# Fitting a nanobody to a 4,5-dioxygenase

This site on a 4,5-dioxygenase poses a mixed chemical problem. Nonpolar side chains sit among acids, arginines and histidines, so a binder has to cover hydrophobic surface while leaving nearby polar groups either paired or in water. Any effect on binding described here is predicted by computation, as is every structure; nothing is measured.

Target sequence: MNTNTDIAGFHAHIYFDTASREAAARVREGLGAKFDVRLGRWHEQPVGPHPKSMYQVAFLPHQFGEVVPWLMVNREGLDILVHPETGDDVKDHTDNSLWLGEKLPLNIEFLQRLKTI

Starting nanobody: AVQLQASGGGFVQPGGSLRLSCAASGFSIRPAIMNWFRQAPGKEREFVSEIRGRGGTTYYADSVKGRFTISRDNSKNTVYLQMNSLRAEDTATYYCAKRFGWLGGEGPQYYWGQGTQVTVSS

Structure prediction before any mutation:
Amino acid sequence: MNTNTDIAGFHAHIYFDTASREAAARVREGLGAKFDVRLGRWHEQPVGPHPKSMYQVAFLPHQFGEVVPWLMVNREGLDILVHPETGDDVKDHTDNSLWLGEKLPLNIEFLQRLKTI
Amino acid sequence: AVQLQASGGGFVQPGGSLRLSCAASGFSIRPAIMNWFRQAPGKEREFVSEIRGRGGTTYYADSVKGRFTISRDNSKNTVYLQMNSLRAEDTATYYCAKRFGWLGGEGPQYYWGQGTQVTVSS
Repeated sequence: MNTNTDIAGFHAHIYFDTASREAAARVREGLGAKFDVRLGRWHEQPVGPHPKSMYQVAFLPHQFGEVVPWLMVNREGLDILVHPETGDDVKDHTDNSLWLGEKLPLNIEFLQRLKTI
Repeated sequence: AVQLQASGGGFVQPGGSLRLSCAASGFSIRPAIMNWFRQAPGKEREFVSEIRGRGGTTYYADSVKGRFTISRDNSKNTVYLQMNSLRAEDTATYYCAKRFGWLGGEGPQYYWGQGTQVTVSS
């Protein structure tokens, strides 16, 4: 058994702005129609470590090989963060992260403050 | 496919004990946040207990503190709820759930298992 793969799930964060909001809506609709994923609320304002508008998509490890390739070819130019849930939020958003498109500047200090609390 | 298989329910007299099990497949419970909820007839589903990720920190509803204990066996990918000193008001369908982690203040979403019935009656 390979113990370095203790993963509870994955998140994808679909980032958008006013100009790309319709593209984000199409991607969200496609994800919901094709996959049994959990779609988070629209965050029109930055929240947590995220520097711009986004919504979260939560999915399970067995879905990674379906969801992520679909995003690679259907993201319509949107920037997307994909990361695991390993219990270490800082690492999950840094060393363990995967970016589609541009890597955005996350507020890692926010995550570090949560870890100490 | 992902499944949360809850078992161990049944009939028990007041003051008795039951141990519920929730076997998970499709993800690792070790870093996950796992919950027990219950729902009595005609009532809303209510929180019972939670066990968190790597630290294993536990939380309980006030109504069950001191009587119920959540635990897990990571090698079996299984969560447990030990229920002692059972009362009639503990009668409900008990559900195991995996909590999805959300950042940014979103309310929690869950992947729900099938429930198991607990009936406390003389």

Numbering runs sequentially along each chain rather than by an antibody scheme. Residues belong to the binder unless marked as the target's. Each candidate is built from and compared with the incumbent, the best design so far.

## Candidate 1

The edits are W to R at position 102, G to Q at 104 and Y to D at 111, all in CDR3. The calculation disfavors them. R102 trades packing on target Q56 for a salt bridge to target D89, D111 pairs with target R38, and Q104 finds no lasting partner. Meanwhile K98 loses its salt bridge to target E85 and bonds to the target A8 backbone. The new pairs apparently do not repay the losses.

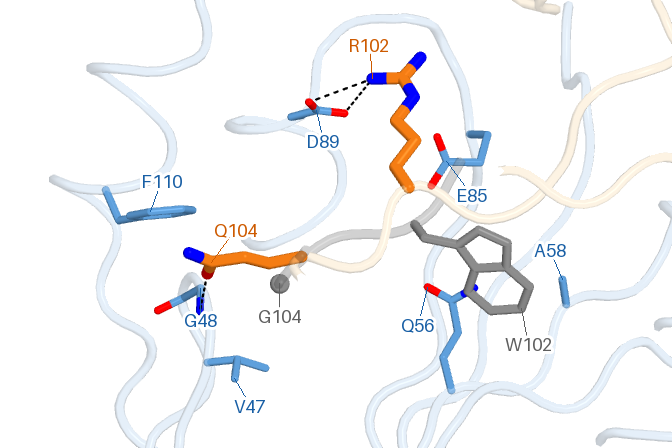
W to R at 102 and G to Q at 104, with old side chains gray, new ones orange and target residues, including Q56, E85 and D89, blue. Dashes in these pictures mark polar contacts in a single prediction; only those that persist from model to model count as bonds in the text.

## Candidate 2

R to Q at position 54, F to E at 100 and Y to W at 110 are together strongly disfavored. The complex cannot be modelled reliably. In the incumbent, F100 of CDR3 lies against target R38, A58 and L60, and burying a carboxylate there is plausibly costly, though the other edits may contribute.

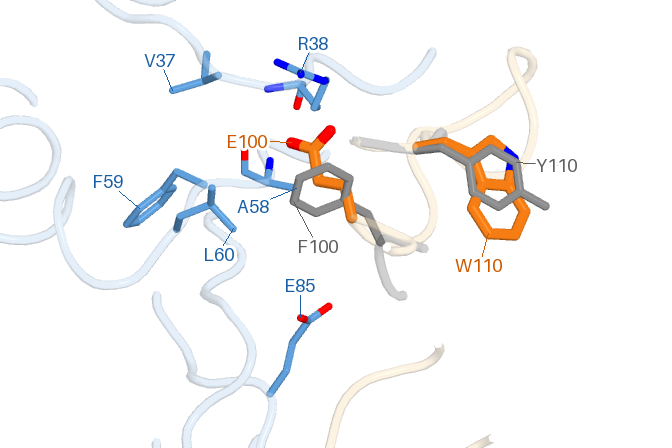
F to E at 100 and Y to W at 110, overlaid on the incumbent's pose near target R38, A58 and L60.

## Candidate 3

CDR1 takes S to K at position 28, R to N at 30 and A to L at 32. This is heavily disfavored, and the binder's placement becomes uncertain. S28 and R30 both meet target D6 in the incumbent. Asparagine cannot reproduce the R30 salt bridge, which is one possible cost.

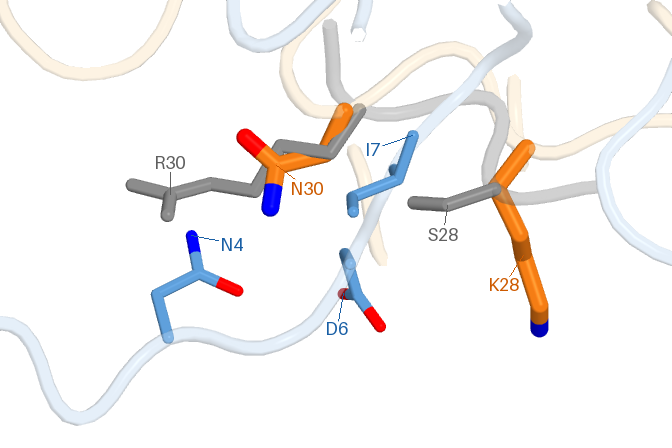
S to K at 28 and R to N at 30, beside target N4, D6 and I7.

## Candidate 4

With P to A at position 31, W to F at 102 and G to Y at 104, the design is disfavored. Y104 gains packing on target V47, G48 and P49, but A31 no longer reaches target T86, F102 only grazes target H11 and Q56, and S28 stops packing on target D6. Looser contact in both loops seems to outweigh the added ring.

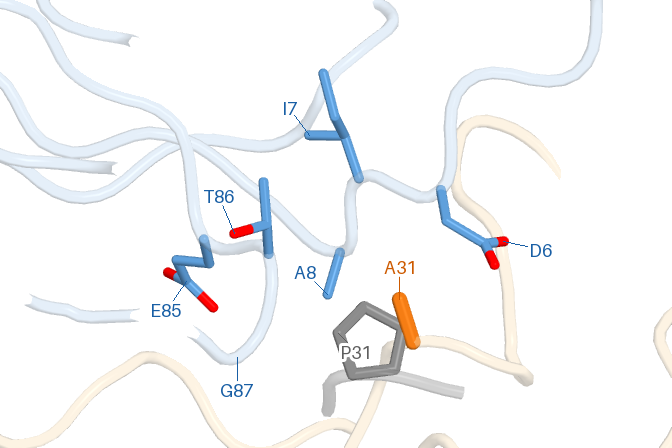
P to A at 31, among target D6, I7, A8 and T86.

## Candidate 5

This candidate combines S to T at position 28, G to Y at 104 and E to D at 106. It is disfavored. Y104 packs broadly, including on target V47, H50 and M54, and its backbone bonds to target H43 and Q56. The likely costs lie elsewhere: T28 loses the backbone hydrogen bond to target I7, and D106 loses those to target R41 and H43.

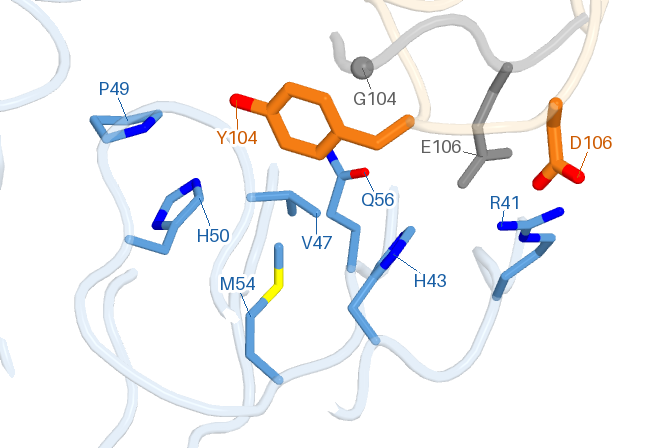
G to Y at 104 and E to D at 106 near target R41, H43 and V47, with the old binder overlaid on the new pose.

## Candidate 6

The edits are P to N at position 31, K to R at 98 and E to D at 106. The calculation strongly disfavors the set and yields no trustworthy complex. In the incumbent, P31 and K98 both rest on target A8, while E106 bonds to target R41 and H43. The damage cannot be assigned to any one edit.

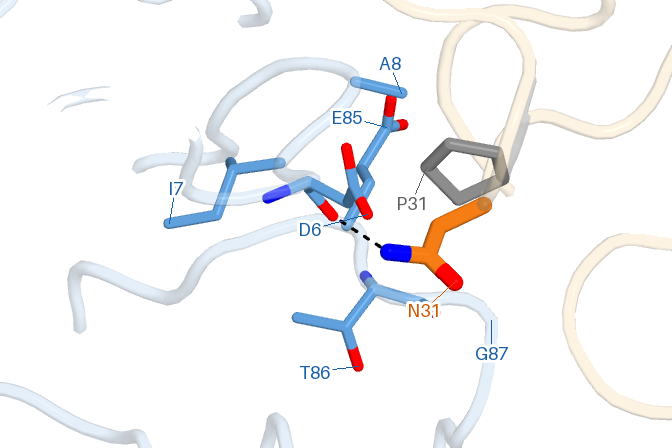
P to N at 31, with target D6, I7, A8 and T86.

## Candidate 7

A single edit, E to Y at position 106, is disfavored. Glutamate hydrogen-bonds to target H43 and the target R41 backbone, whereas tyrosine merely brushes target G40 and R41. This loop appears to suit a carboxylate better than a bulky ring.

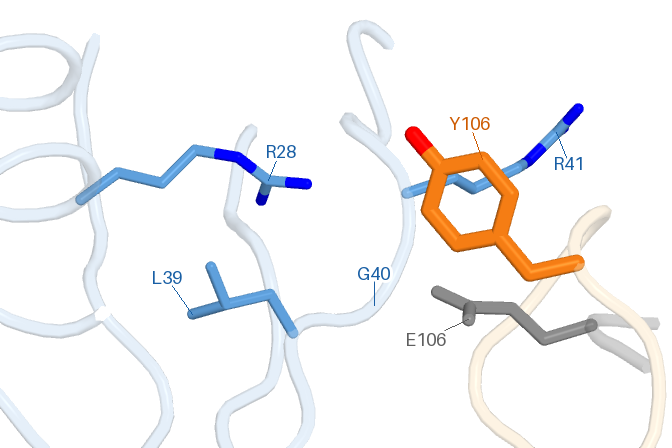
E to Y at 106 near target L39, G40 and R41, with the old binder overlaid on the new pose.

## Candidate 8

CDR3 receives F to K at position 100, W to L at 102 and E to D at 106. The result is disfavored by a wide margin, with no dependable binding geometry. Both aromatic rings are gone, and a charge replaces the one facing target A58 and L60, so lost nonpolar packing is a reasonable suspect.

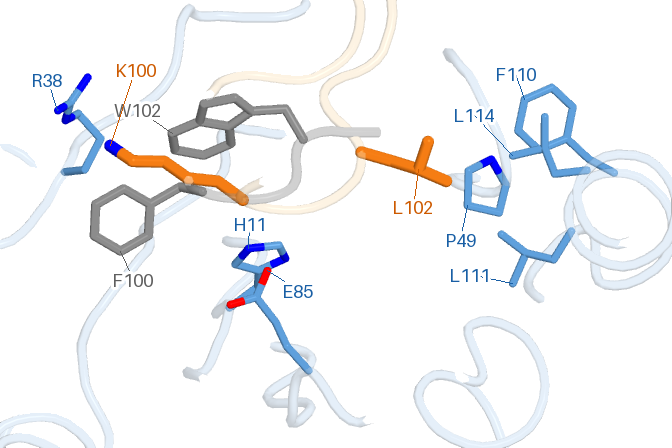
F to K at 100 and W to L at 102, with target H11, R38 and E85.

## Candidate 9

S to T at position 28 now appears alone, and the calculation disfavors it. Threonine still packs on target D6, but the backbone-to-backbone hydrogen bond with target I7 disappears. Its branched side chain may shift the CDR1 main chain out of alignment.

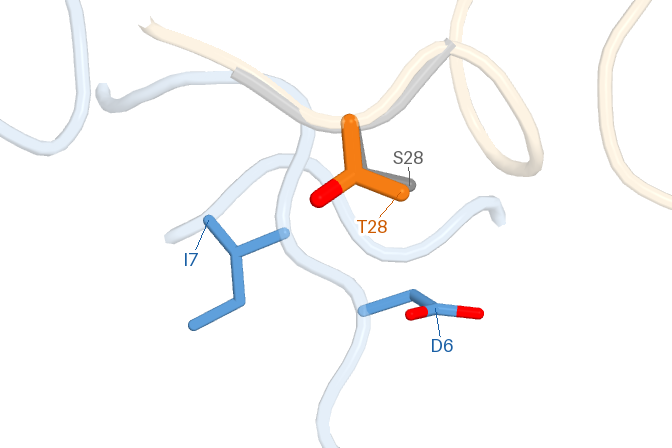
S to T at 28, beside target D6 and I7.

## Candidate 10

The edit is G to K at position 101. It is favored, and this candidate becomes the incumbent. Glycine offers only a backbone hydrogen bond to target E85. Lysine forms a salt bridge with target D89, and its backbone bonds to target H11 and Q56 instead. The gain probably reflects both the charge pair and a reseated CDR3.

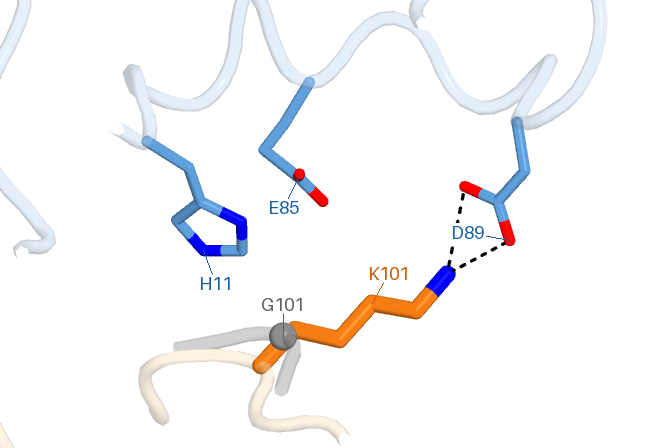
G to K at 101, with target H11, E85 and D89.

## Candidate 11

F to S at position 100, G to D at 105 and Y to G at 111 are strongly disfavored as a group. No convincing arrangement of the complex emerges. F100 and Y111 both cover target L60 in the incumbent, so removing their rings probably strips away hydrophobic support.

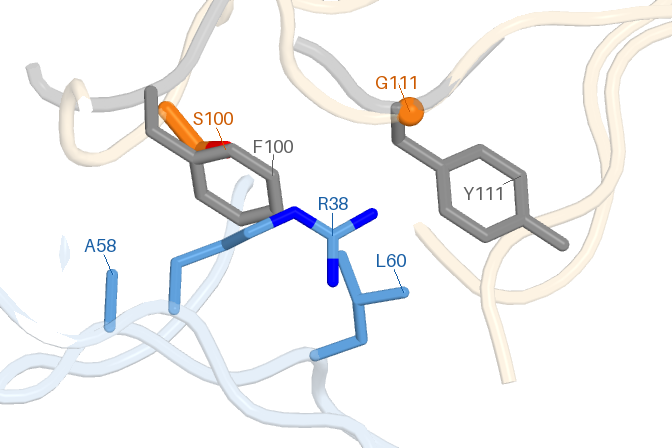
F to S at 100 and Y to G at 111, overlaid on the incumbent's pose near target R38, A58 and L60.

## Candidate 12

On its own, E to D at position 106 is neither clearly favored nor disfavored, and the incumbent stays. The shorter acid loses target H43 but keeps its bond to the target R41 backbone and adds a salt bridge to that arginine. The L103 backbone also gains a bond to target Q56. With K101 present, these exchanges seem to balance.

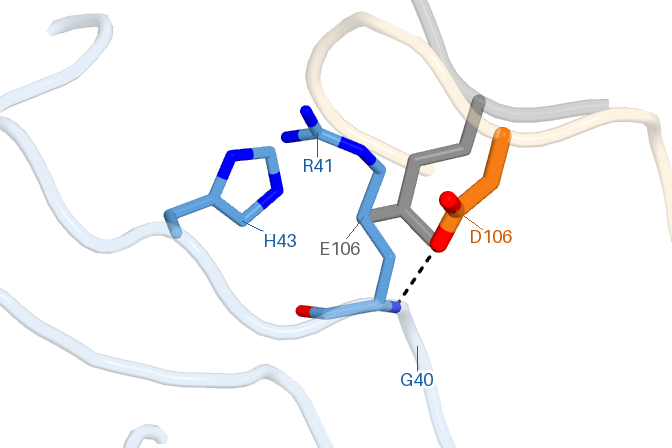
E to D at 106, beside target G40, R41 and H43.

## Candidate 13

The edits are F to L at position 27, A to V at 32 and R to K at 54. The calculation disfavors them. L27 retains target A8 and P61, V32 now packs on target A8, K54 stays peripheral, and V2 gains a backbone bond to target H62. However, P31 stops packing on target D6 and I7, as does K98 on target A8. Added bulk at 32 may displace these neighbors, though no candidate isolates it.

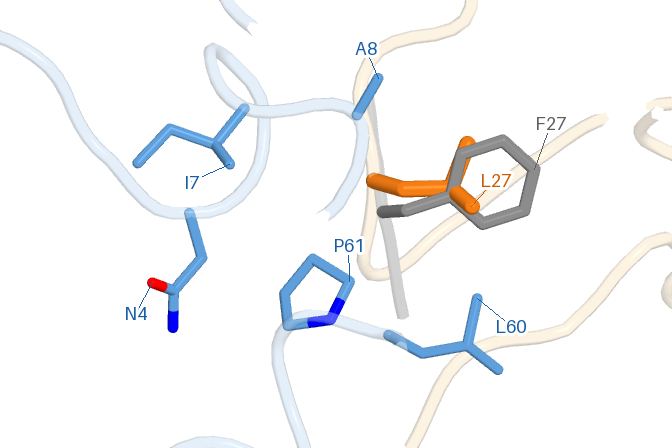
F to L at 27, near target A8, L60 and P61.

## Candidate 14

P to V at position 31 joins A to F at 32 and R to Q at 54. The combination is heavily disfavored, leaving the interface unresolved. P31 sits against target D6, I7, A8 and T86 in the incumbent. Replacing its rigid ring and adding a large neighbor could spoil that fit.

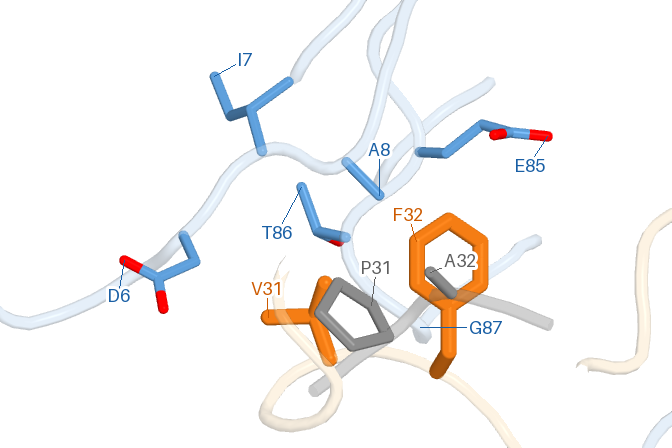
P to V at 31 and A to F at 32, with target D6, I7, A8 and T86.

## Candidate 15

This candidate carries W to F at position 102, G to Y at 105 and E to D at 106. The calculation favors it, and all three edits go forward. In the K101 incumbent, W102 lies against target R38, G40, Q56 and A58; F102 keeps these and adds target L39. Y105 only skims target R41, and D106 repeats the exchange that is neutral in candidate 12. A better fit of the smaller ring is plausible but not isolated. It would depend on context, since F102 makes little contact in candidate 4.

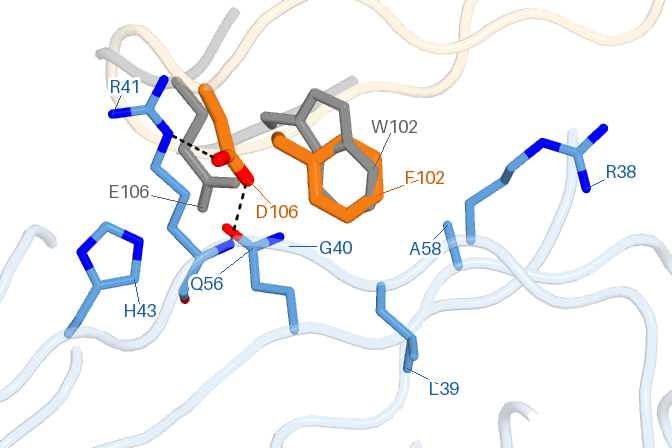
W to F at 102 and E to D at 106, with target R38, L39, R41 and Q56.

## Candidate 16

F to A at position 100, the only edit, is strongly disfavored. Alanine holds none of the ring's contacts with target R38, A58 and L60. Since no charge is introduced, the loss of packing itself appears to be costly.

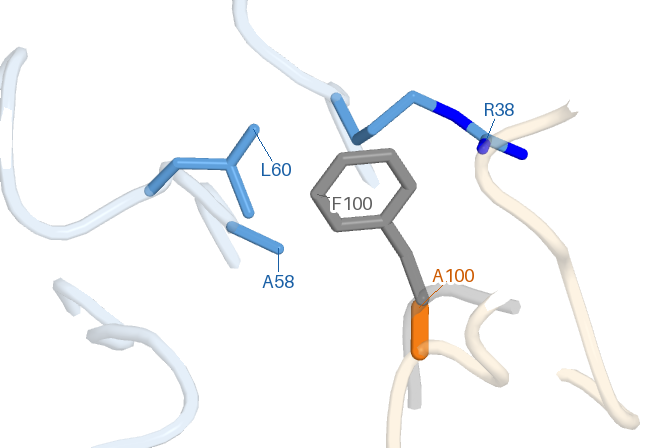
F to A at 100, facing target R38, A58 and L60.

## Candidate 17

The edits are R to K at position 30, D to I at 106 and Y to N at 110. They are sharply disfavored, and the binder has no well-defined position. Isoleucine cannot make the polar contacts of D106 with target R41. Disturbing the R30 salt bridge to target D6, or the Y110 backbone bond to target R38, may add to the cost.

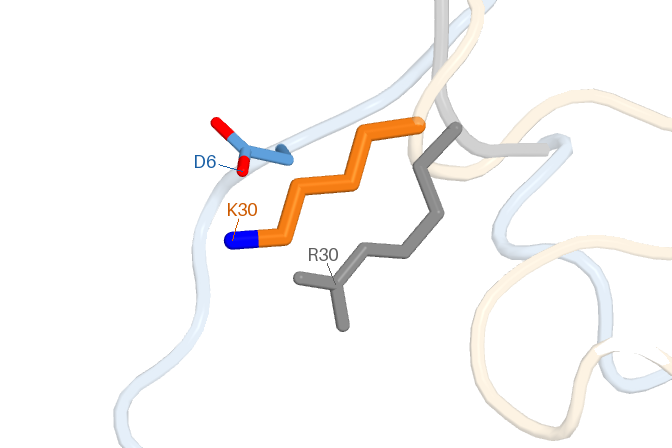
R to K at 30, beside target D6.

## Candidate 18

CDR3 takes Y to G at position 105, D to E at 106 and G to P at 107. This is favored and becomes the incumbent. The G105 backbone bonds to target R41, E106 gives up the salt bridge but regains target H43, and P107 packs on target R41. L103 also settles against target H43 and V47. Proline may steady the loop while glycine lets it turn, but their effects are not separated.

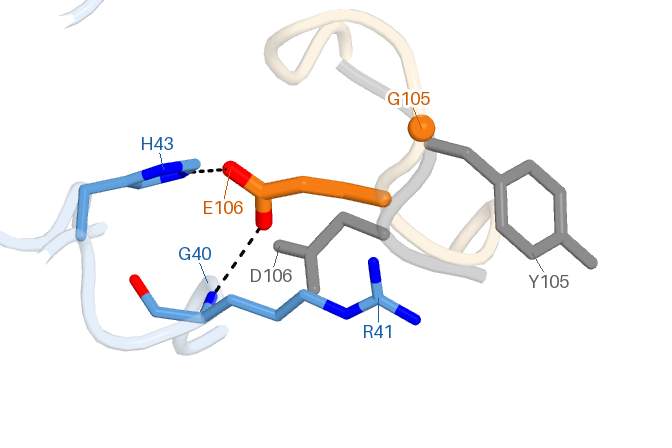
Y to G at 105 and D to E at 106, with target G40, R41 and H43.

## Candidate 19

With P to A at position 31, G to Y at 105 and E to D at 106, the design is disfavored. A31 keeps only target T86, and Y105 loses the backbone bond to target R41. D106 retains its hydrogen bonds, but L103 leaves target H43 and V47, and K101 loses its bond to target Q56. The losses suggest poorer seating of both loops.

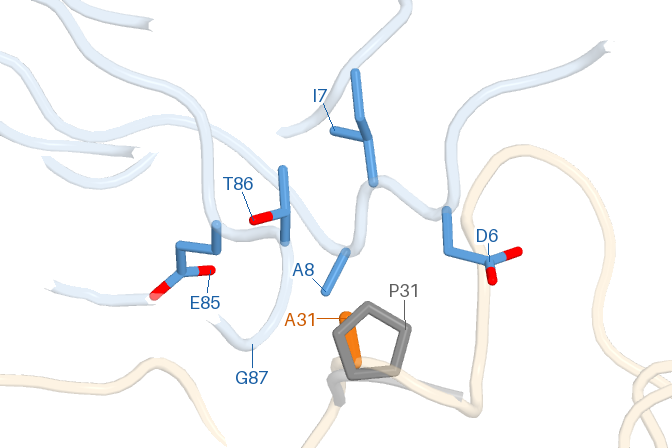
P to A at 31, near target D6, I7, A8 and T86.

## What the target asks of a binder

Candidate 18 ranks highest in the series. It is strongly favored over the start, and its interface is predicted with confidence. Its net edits are G to K at position 101, W to F at 102 and G to P at 107.

Final sequence: AVQLQASGGGFVQPGGSLRLSCAASGFSIRPAIMNWFRQAPGKEREFVSEIRGRGGTTYYADSVKGRFTISRDNSKNTVYLQMNSLRAEDTATYYCAKRFKFLGGEPPQYYWGQGTQVTVSS

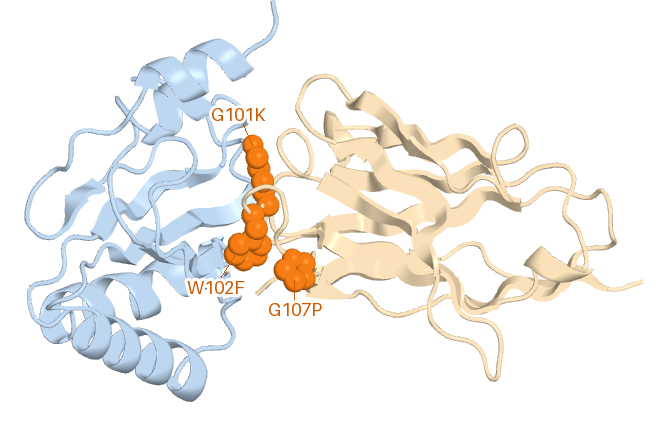
The final complex, with the target pale blue, the binder pale orange and side chains that differ from the start as orange spheres.

The predictions favor an aromatic center in CDR3, with F100 against target R38, A58 and L60, and F102 alongside. Next to it they favor lysine at 101, reaching target D89, and an acid at 106 for the target loop bearing R41 and H43. Glutamate and aspartate come out about even there when compared directly. Single edits support the choices at 100, 101 and 106, whereas F102, G105 and P107 are supported only in combinations.

In CDR1, the predictions favor serine at 28, preserving the backbone bond to target I7. With less certainty, they favor keeping R30 beside target D6 and proline at 31 between the target's N-terminal segment and its T86.

They disfavor removing the ring at 100, threonine at 28 and tyrosine at 106, and every combination tried that enlarges 32 or 104 also fares worse. New salt bridges or broader packing do not reliably improve predicted binding when established contacts are lost in exchange.